The starting design is a 93-residue helical minibinder against a DUF4252 domain-containing protein from Bacteroidales. Its second helix lies along a hydrophobic surface formed by the target's strands, helices and loops, while its first and third helices add contacts on either side. All structures and outcomes described here are computed from predicted complexes and their interfaces, and none is measured.

Target sequence: MKRSIFILLMTVLCAMGHAQNSLFKKYEDTKGVSTVVVSKSMLRMMPNISVGNRNIKQIASKIDNLQVLSCERSALISKISKDALAIYGKKPWEEAMRYKEQGQITVIYMRSLGKGKYEYVLYNTEQGELQIISIVGDITLQDIRAITD

Starting binder sequence: SVEALEEFYEELKELYEEAKKGDFDKNVILVFLLFVGIMLTLEELEKAEKEEETEEIREEIRKQKKLIREARKLLKKSIKNLIKANKARKAAQ

The two are predicted to dock like this:
Amino acid sequence: MKRSIFILLMTVLCAMGHAQNSLFKKYEDTKGVSTVVVSKSMLRMMPNISVGNRNIKQIASKIDNLQVLSCERSALISKISKDALAIYGKKPWEEAMRYKEQGQITVIYMRSLGKGKYEYVLYNTEQGELQIISIVGDITLQDIRAITD
Amino acid sequence: SVEALEEFYEELKELYEEAKKGDFDKNVILVFLLFVGIMLTLEELEKAEKEEETEEIREEIRKQKKLIREARKLLKKSIKNLIKANKARKAAQ
């Protein structure tokens, strides 16, 4: 059942003209790389996503899916980083944010998926680790930024 | 404000403790959304510090950056716990 949901979601994205050769699909079964997919269907099975008094529910309801790639193996990090730049460093992707602190680089890429939908990809690397986070939804970066208010 | 960020940090400590309990589905979207939000906030504070002319206000911004960096550390620990929980879930299938 969960595999069928993931396959259906990838098929729907392709049918909507979305780019089908995603970084997350390439590495989904790679030893040393951890991947996570949270779909809208999975969100329906988790009825209360909250912590403390933080108002996260409103933004979470606008998320269609979230994908995470995490890696702590240096040789794989180098390979994944090269692949990420080849995908996100060209059209239709635009760089929305870049932050550099000694030993750490964070970049957010974005693209329009049409019909008011966007994909945001956070690329974060520092020595010994890499995280790449994709968020798709009817949201703005300001909506996400407001979570830390 | 520094006070608002201190409250935010205490909420992240609660999230970290919940993530240690290993319920992957409960916290996954929250933790990753917060990580994106934290990095956006840190970049915003970095820009604000560079543009601020008043040393007193720059020092306030530096205090806020320090708190956001601590929040980032705690959230990275939460991410590690969620990745472990996900591996355990997949291994049990």
């Amino acid at each position: 059942m969960k595999r069928s949901i993931f396959i259906l979601l990838m098929t729907v994205l392709c049918a909507m003209g979305h780019a089908q050769n995603s970084l997350f699909k390439k590495y989904e079964d790679t030893k040393g790389v951890s991947t996570v997919v949270v779909s809208k269907s999975m969100l329906r099975m988790m009825p209360n996503i909250s912590v403390g008094n933080r108002n996260i529910k409103q933004i979470a309801s606008k998320i269609d899916n979230l994908q995470v790639l995490s890696c702590e193996r240096s040789a794989l990090i180098s390979k994944i980083s090269k692949d990420a730049l080849a995908i996100y460093g060209k059209k239709p992707w635009e760089e929305a944010m870049r932050y550099k602190e000694q030993g750490q680089i964070t970049v957010i890429y974005m693209r329009s998926l049409g019909k008011g939908k966007y994909e945001y990809v956070l690329y974060n690397t520092e020595q010994g680790e890499l995280q790449i986070i994709s968020i798709v939804g009817d949201i703005t970066l300001q909506d996400i930024r407001a979570i830390t208010d | 404000s520094v006070e608002a960020l201190e409250e935010f940090y205490e909420e992240l400590k609660e999230l970290y403790e919940e993530a240690k309990k290993g319920d992957f589905d409960k916290n996954v979207i929250l933790v990753f959304l917060l990580f994106v939000g934290i990095m956006l906030t840190l970049e915003e504070l970095e820009k604000a510090e560079k543009e601020e002319e008043t040393e007193e206000i720059r020092e306030e911004i530096r205090k806020q950056k320090k708190l956001i960096r601590e929040a980032r550390k705690l959230l990275k620990k939460s991410i590690k716990n969620l990745i472990k929980a996900n591996k355990a879930r997949k291994a049990a299938q």

On binder helix 2, I29, F32, L33, F35, V36, M39 and L40 meet largely nonpolar target residues, among them L66, L122, I133 and I144. On helix 1, F8 rests against target R54 and T148, and E11 pairs with R54. Helix 3 presents R69, R72 and K76 to an acidic patch made of target E101, E126 and E129. Each mutant is compared with the parent sequence, meaning the best design up to that point.

I29→Y/R69→Y is expected to be a weaker binder than the starting design. In the parent, I29 nestles among target L43, I49 and L66, and R69 forms a salt bridge with target E101. The mutant docks differently, with Y29 hydrogen bonding to the target backbone at I139 and T140 and Y69 finding no lasting partner. Either extra bulk at 29 or lost charge at 69 could be responsible.

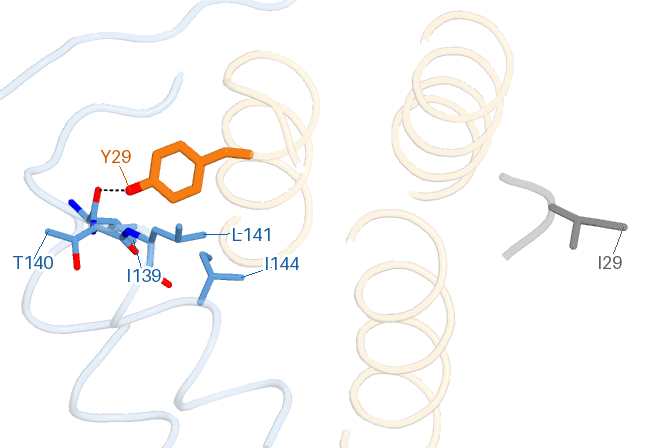
I29→Y near target I139, T140, L141 and I144, with the old binder overlaid on the new pose, the old side chain gray, the new one orange and target residues blue. Each close-up shows one of several predicted models, with close polar atoms joined by dashes; a bond that most other predictions lack is treated as absent in the text.

R89→E makes the design much less likely to bind, by the model. Neither side chain at this helix 3 position keeps a contact with the target, yet the binder adopts another pose. The contacts do not explain the result, though a charge reversal could act at longer range.

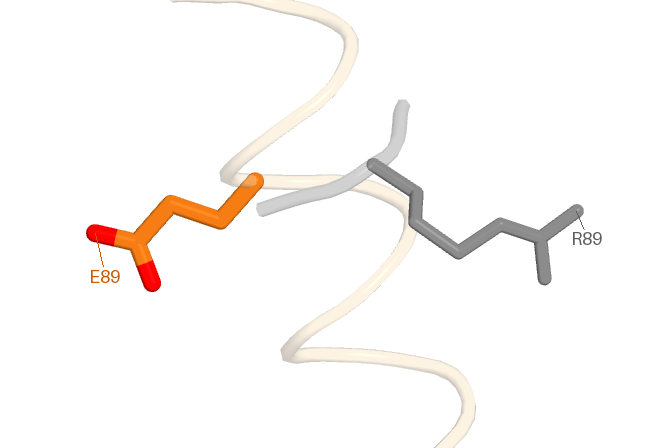
R89→E, with the old binder overlaid on the new pose and no target residue near enough to draw.

With F8→H, a much weaker binder is expected. Histidine does not keep the hold that phenylalanine has on target R54 and T148. The pose shifts, the salt bridge from binder E11 to target R54 breaks, and binder D25 and V28 let go of target M46 and V38. This single mutation suggests that a large nonpolar ring at 8 helps position the whole binder.

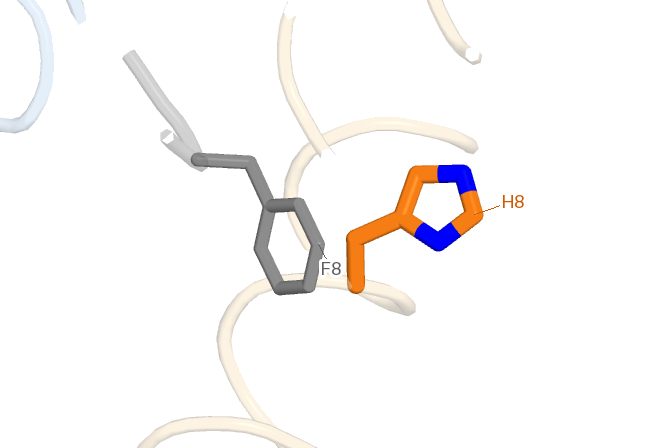
F8→H, with the old binder superimposed on the new pose and no target residue within drawing range.

G37→D/R72→L is much less likely to bind, by the model. The mutant cannot be placed reliably, so its contacts are unknown. In the parent, G37 only grazes target I144, R145 and T148, where an aspartate might be crowded or partly buried. Leucine at 72 also cannot reproduce the arginine's salt bridge to target E101 or its hydrogen bond to Q104, so either mutation may be costly.

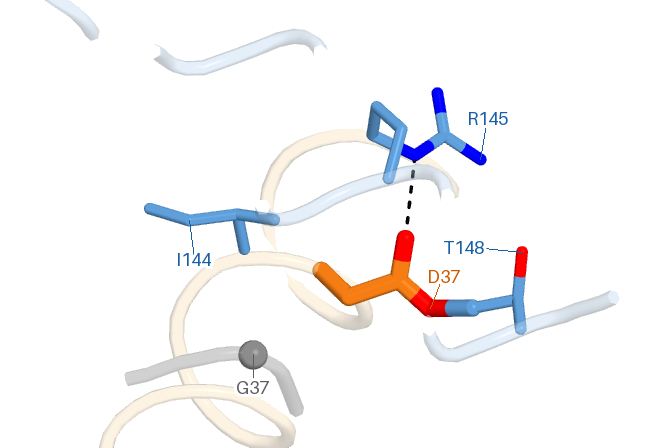
G37→D with target I144, R145 and T148.

The mutant I29→L/G37→L is expected to bind more weakly. Residue 29 leaves target L43, I49 and L66 for L141 and I144, while L37 lands on target I63, so helix 2 sits quite differently. A leucine may not fit where glycine allows a close approach, but the altered branching at 29 cannot be ruled out.

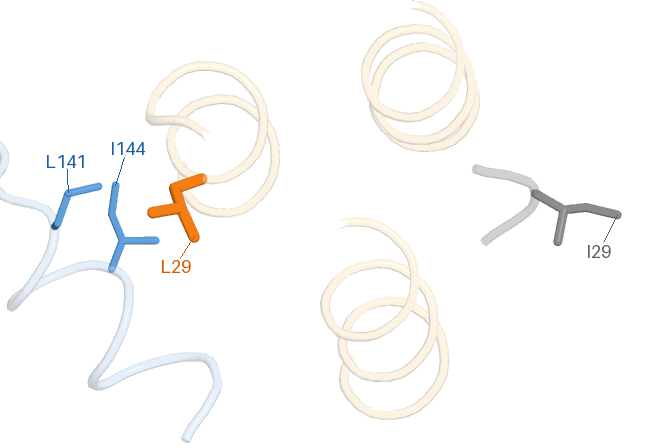
I29→L beside target L141 and I144, with the old binder laid over the new pose.

For F8→A/R69→K, the model makes binding much less likely. The binder moves to another pose in which neither new residue holds the target. Lysine keeps the positive charge but not the salt bridge to target E101. Removal of the ring at 8 could be enough, given the histidine result, although this pair does not isolate it.

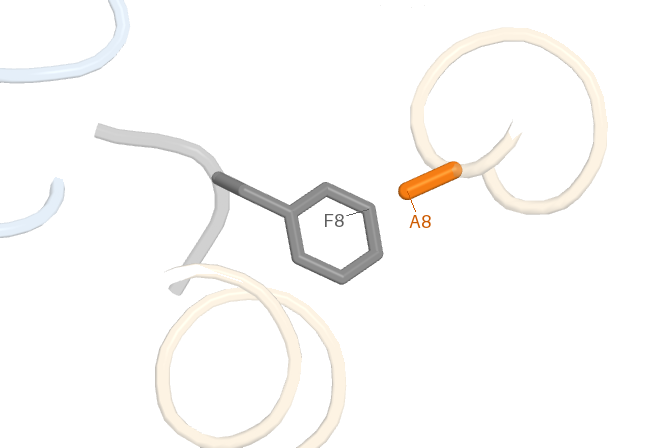
F8→A, with the old binder laid over the new pose and no target residue close enough to show.

L40→M/R72→M is expected to be a much weaker binder. M40 still meets target L141 and R145, but trades I108 and I144 for M97. M72 leans on target Y99 in place of the arginine's polar bonds to E101 and Q104. The new nonpolar contacts apparently do not repay what the two mutations give up.

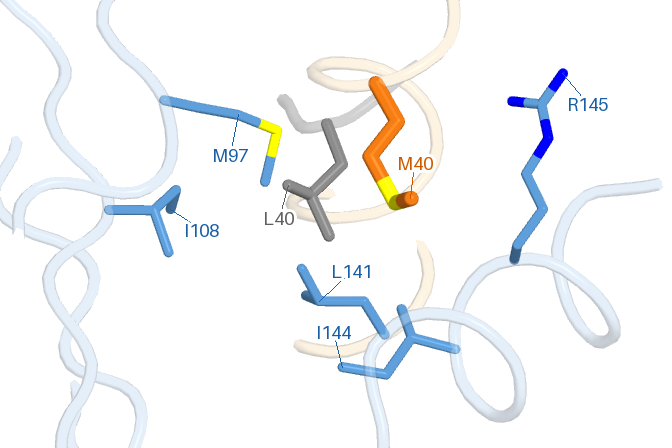
L40→M among target M97, I108, L141, I144 and R145.

E11→D/T41→Y is expected to be a much stronger binder, and it becomes the parent sequence. The shorter D11 keeps the salt bridge to target R54 and also touches V51. Y41 stays against target R145 but gives up the threonine's hydrogen bonds to R145 and T148, which therefore appear dispensable. Elsewhere, binder K80 gains a salt bridge to target E129, and binder D25 loses target M46. A closer fit of helix 1 is one possible reason for the gain, but neither mutation can take the credit alone.

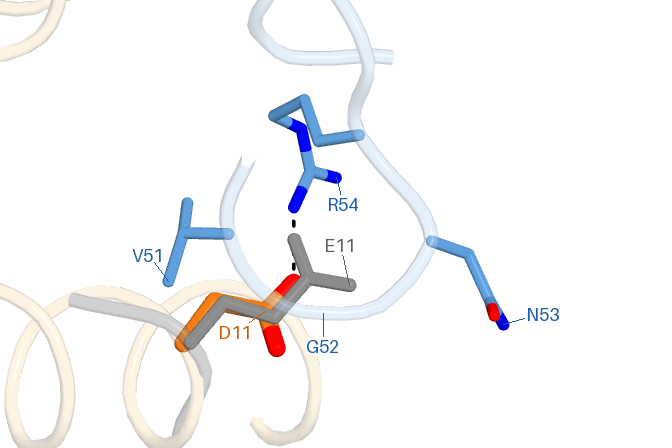
E11→D beside target V51, G52, N53 and R54.

Against this new parent, I38→T/Y41→F is less likely to bind, by the model. Residue 38 still only brushes target T148, and F41 lies on target R145 as tyrosine does. A few nonpolar contacts appear elsewhere and binder E43 loses target Y99, which offers no clear explanation. The cost could lie in the missing hydroxyl at 41 or the more polar side chain at 38.

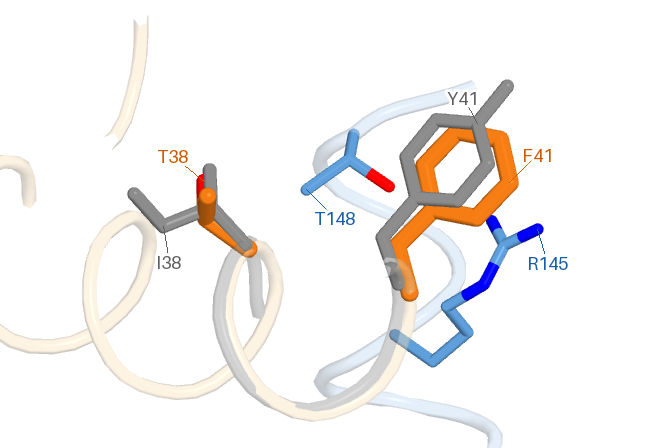
Y41→F and I38→T with target R145 and T148.

F8→I/F32→W is predicted to give a much weaker binder. The parent's F32 lies on the target strands at L66, V68 and I133, whereas the mutant docks another way, with both W32 and I8 disengaged. Tryptophan may be too large for that site, but the ring at 8 is removed as well, so the tolerance at 32 remains uncertain.

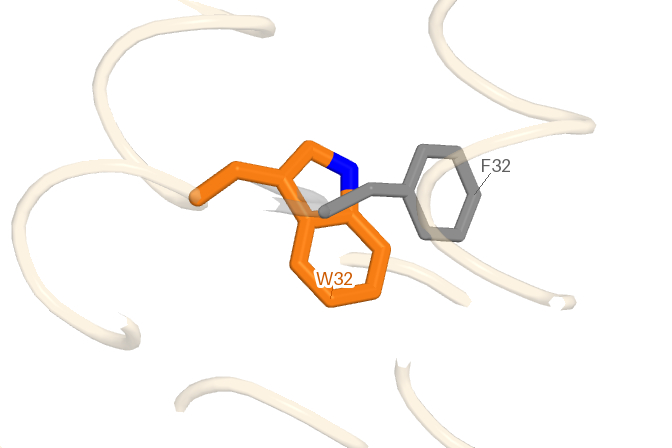
F32→W, with the old binder overlaid on the new pose and no target residue near enough to appear.

M39→F makes the design more likely to bind, by the model, and is carried forward with D11 and Y41. Methionine touches target Y99, T106 and L122, while phenylalanine reaches M97, I108, L141 and I144, between the target's strands and its last helix. The rigid ring plausibly fills this hydrophobic space better. The pose shifts with it: binder L5 and F8 gain target T148 and I147, respectively, while binder F24 and I29 lose target V36 and L43.

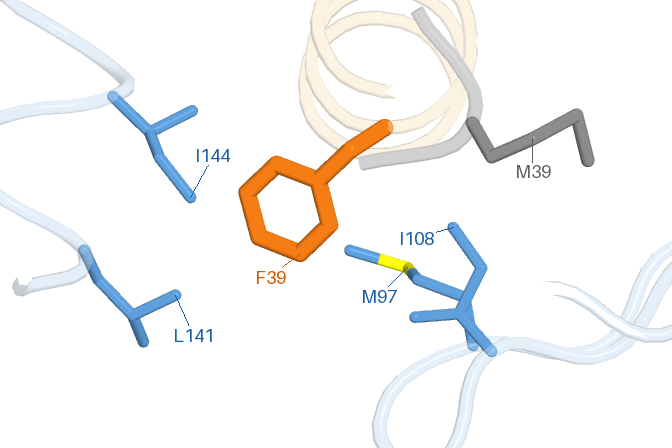
M39→F among target M97, I108, L141 and I144, with the old binder superimposed on the new pose.

From L40→H/L45→G, a much weaker binder is expected. In the parent, L40 rests on target I144 and R145, and L45 on target Y99. In the mutant's altered pose, H40 merely skims target I56, and G45 the target loop at M46, P47 and I49. Both mutations remove nonpolar surface, and glycine may also loosen helix 2.

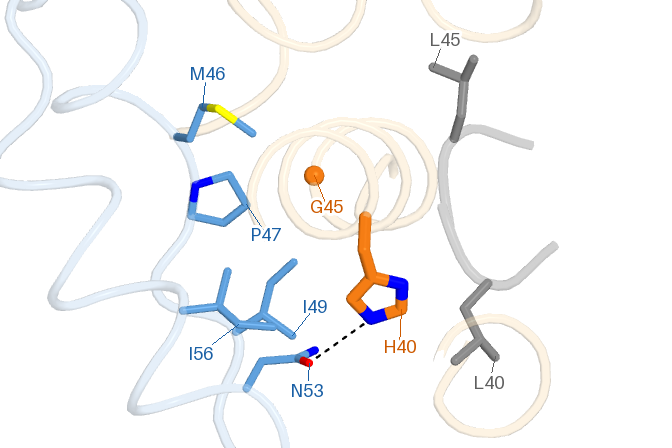
L40→H and L45→G near target M46, P47, I49, N53 and I56, with the old binder overlaid on the new pose.

L33→H/F35→Y leaves the design much less likely to bind, by the model. The parent's L33 meets target V51 and I56, and its F35 is surrounded by target I108, Y120, V121, L122, I133 and I135. The mutant binds in a different predicted pose, with H33 hydrogen bonding to the target backbone at D138 and I139 and Y35 out of steady contact. Polar groups are probably hard to accommodate at one or both of the original hydrophobic sites.

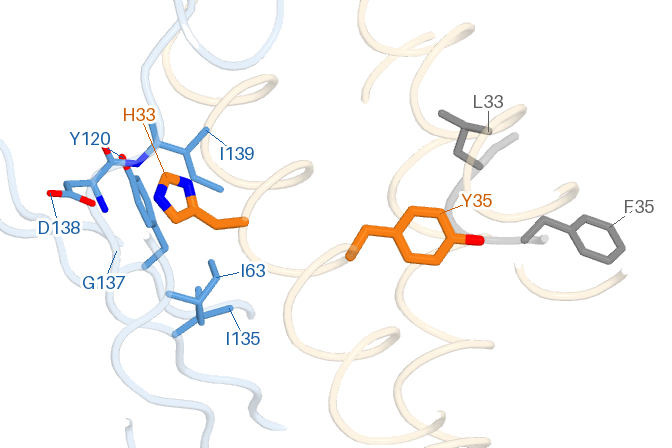
L33→H and F35→Y with target I63, Y120, I135, G137, D138 and I139, the old binder laid over the new pose.

L40→A is expected to be a much weaker binder. The contacts with target I144 and R145 disappear, and the binder settles differently, with A40 against target M46. Because alanine favors helices and nothing else is mutated, the likely cause is the loss of leucine's bulk against the target's last helix.

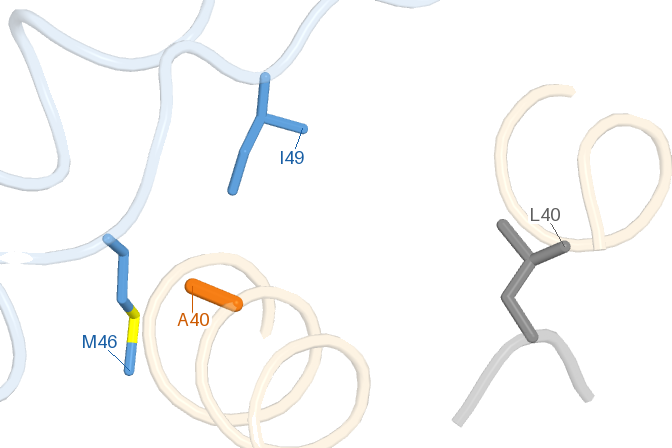
L40→A near target M46 and I49, with the old binder superimposed on the new pose.

D25→Y/N86→D is about as likely to bind as the parent sequence, by the model, and is not kept. Y25 retains target M46 and P47, adds M42 and M45, and hydrogen bonds to the M42 backbone. D86 stays on target V36. Meanwhile, binder V28 and L33 lose target M46 and I56, so the gains and losses may cancel.

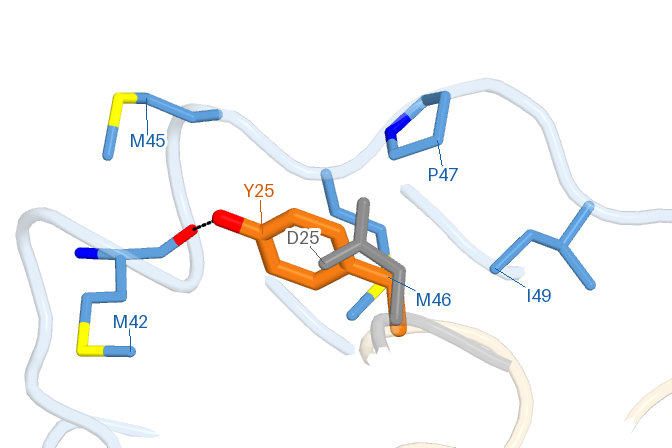
D25→Y beside target M42, M45, M46, P47 and I49.

With K80→R, the model finds binding much less likely. K80 forms a salt bridge with target E72 in the current parent, but R80 has no stable partner and the pose changes. Since the charge is the same, side-chain shape may matter, although the lost bridge hardly explains so large an effect.

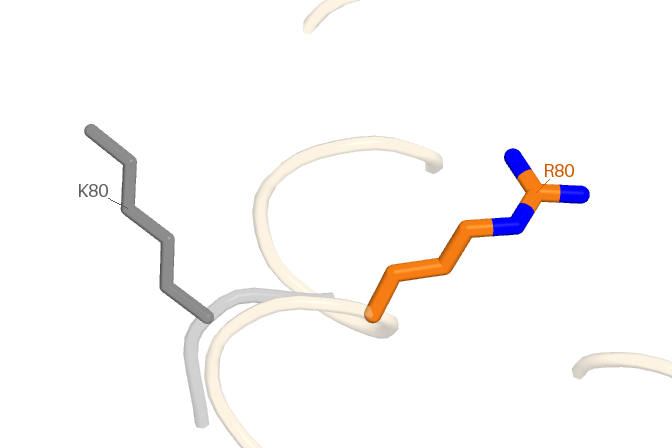
K80→R, with the old binder laid over the new pose and no target residue within drawing range.

The mutant I38→L/R69→Y is expected to bind much more weakly. Residue 38 moves from target L122 to T148, and Y69 lies against target Y99 instead of pairing with E101. As the pose shifts, binder L5 and F8 lose their hold on the target's last helix. Loss of the salt bridge is a plausible contributor, as in the earlier mutants at 69, but each of these carries a second mutation.

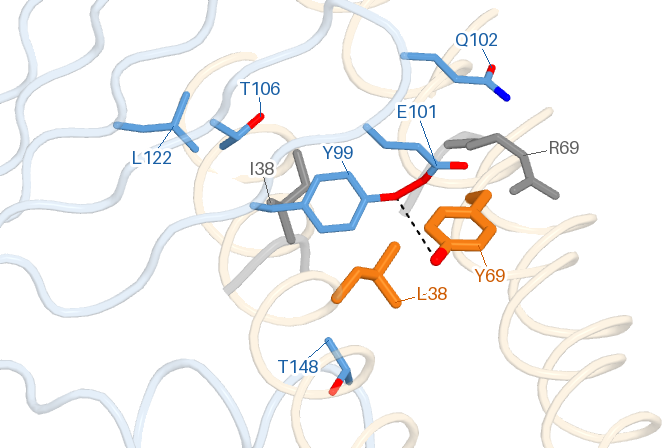
R69→Y and I38→L with target Y99, E101, Q102, T106, L122 and T148.

F8→Q/F35→Y is much less likely to bind, by the model. Q8 scarcely reaches target T148, and Y35 keeps only target L122 from the cluster that surrounds phenylalanine. The pose shifts, and binder L5 also loses target T148. The result fits both a need for phenylalanine at 8 and a penalty for burying a hydroxyl at 35, without separating them.

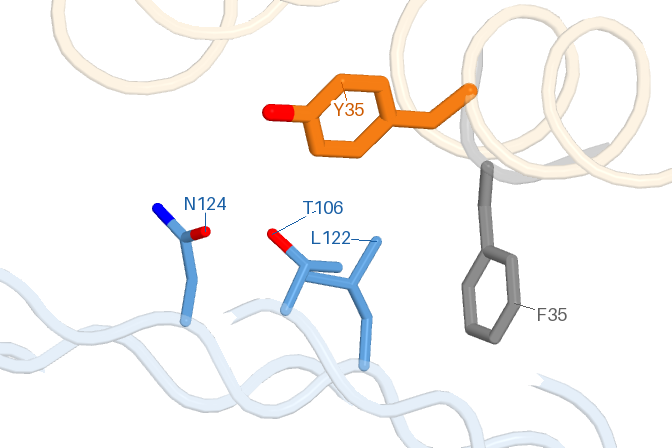
F35→Y near target T106, L122 and N124, with the old binder overlaid on the new pose.

The best design overall carries E11→D/M39→F/T41→Y. It is expected to be a much stronger binder than the starting design, and its interface is predicted with confidence.

Final binder sequence: SVEALEEFYEDLKELYEEAKKGDFDKNVILVFLLFVGIFLYLEELEKAEKEEETEEIREEIRKQKKLIREARKLLKKSIKNLIKANKARKAAQ

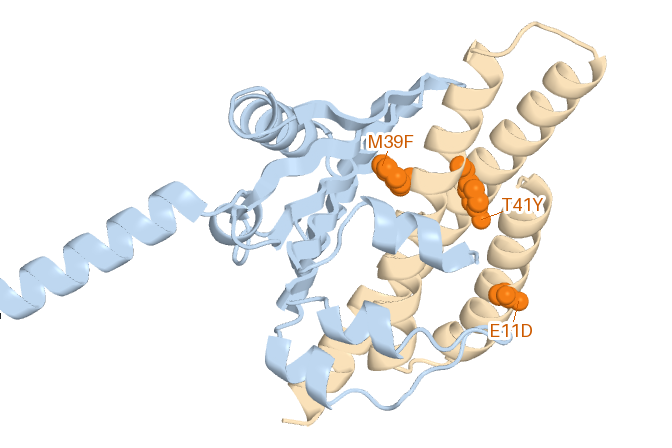
The whole final complex, with the target pale blue, the binder pale orange and the side chains that differ from the start as orange spheres.

For this target, the predictions favor a hydrophobic central helix supported on both sides. On binder helix 2, F32 and L33 cover the region around target I56 and I63, F35 sits on the strands near target L122 and I133, and F39 and L40 engage the target's last helix. Single mutations support phenylalanine over methionine at 39 and leucine over alanine at 40. On helix 1, the favored arrangement is phenylalanine at 8 and an acidic residue at 11, both next to target R54. D11 and Y41 are best kept together, since their benefit is seen only as a pair, even though Y41 is not among the final design's steady contacts.

On helix 3, the favored design combines nonpolar L75, I79 and L82 against the target strands with basic residues along the polar rim: R69 to target E101, R72 to target Q104 and N124, K76 to target E126 and E129, and K80 to target E72. Single mutations argue against arginine at 80 and glutamate at 89. With less certainty, because the evidence comes from paired mutations, the predictions also disfavor polar groups at binder positions 33, 35 and 40, tyrosine at 29, tryptophan at 32, aspartate or leucine at 37, glycine at 45, and replacing the arginines at 69 and 72.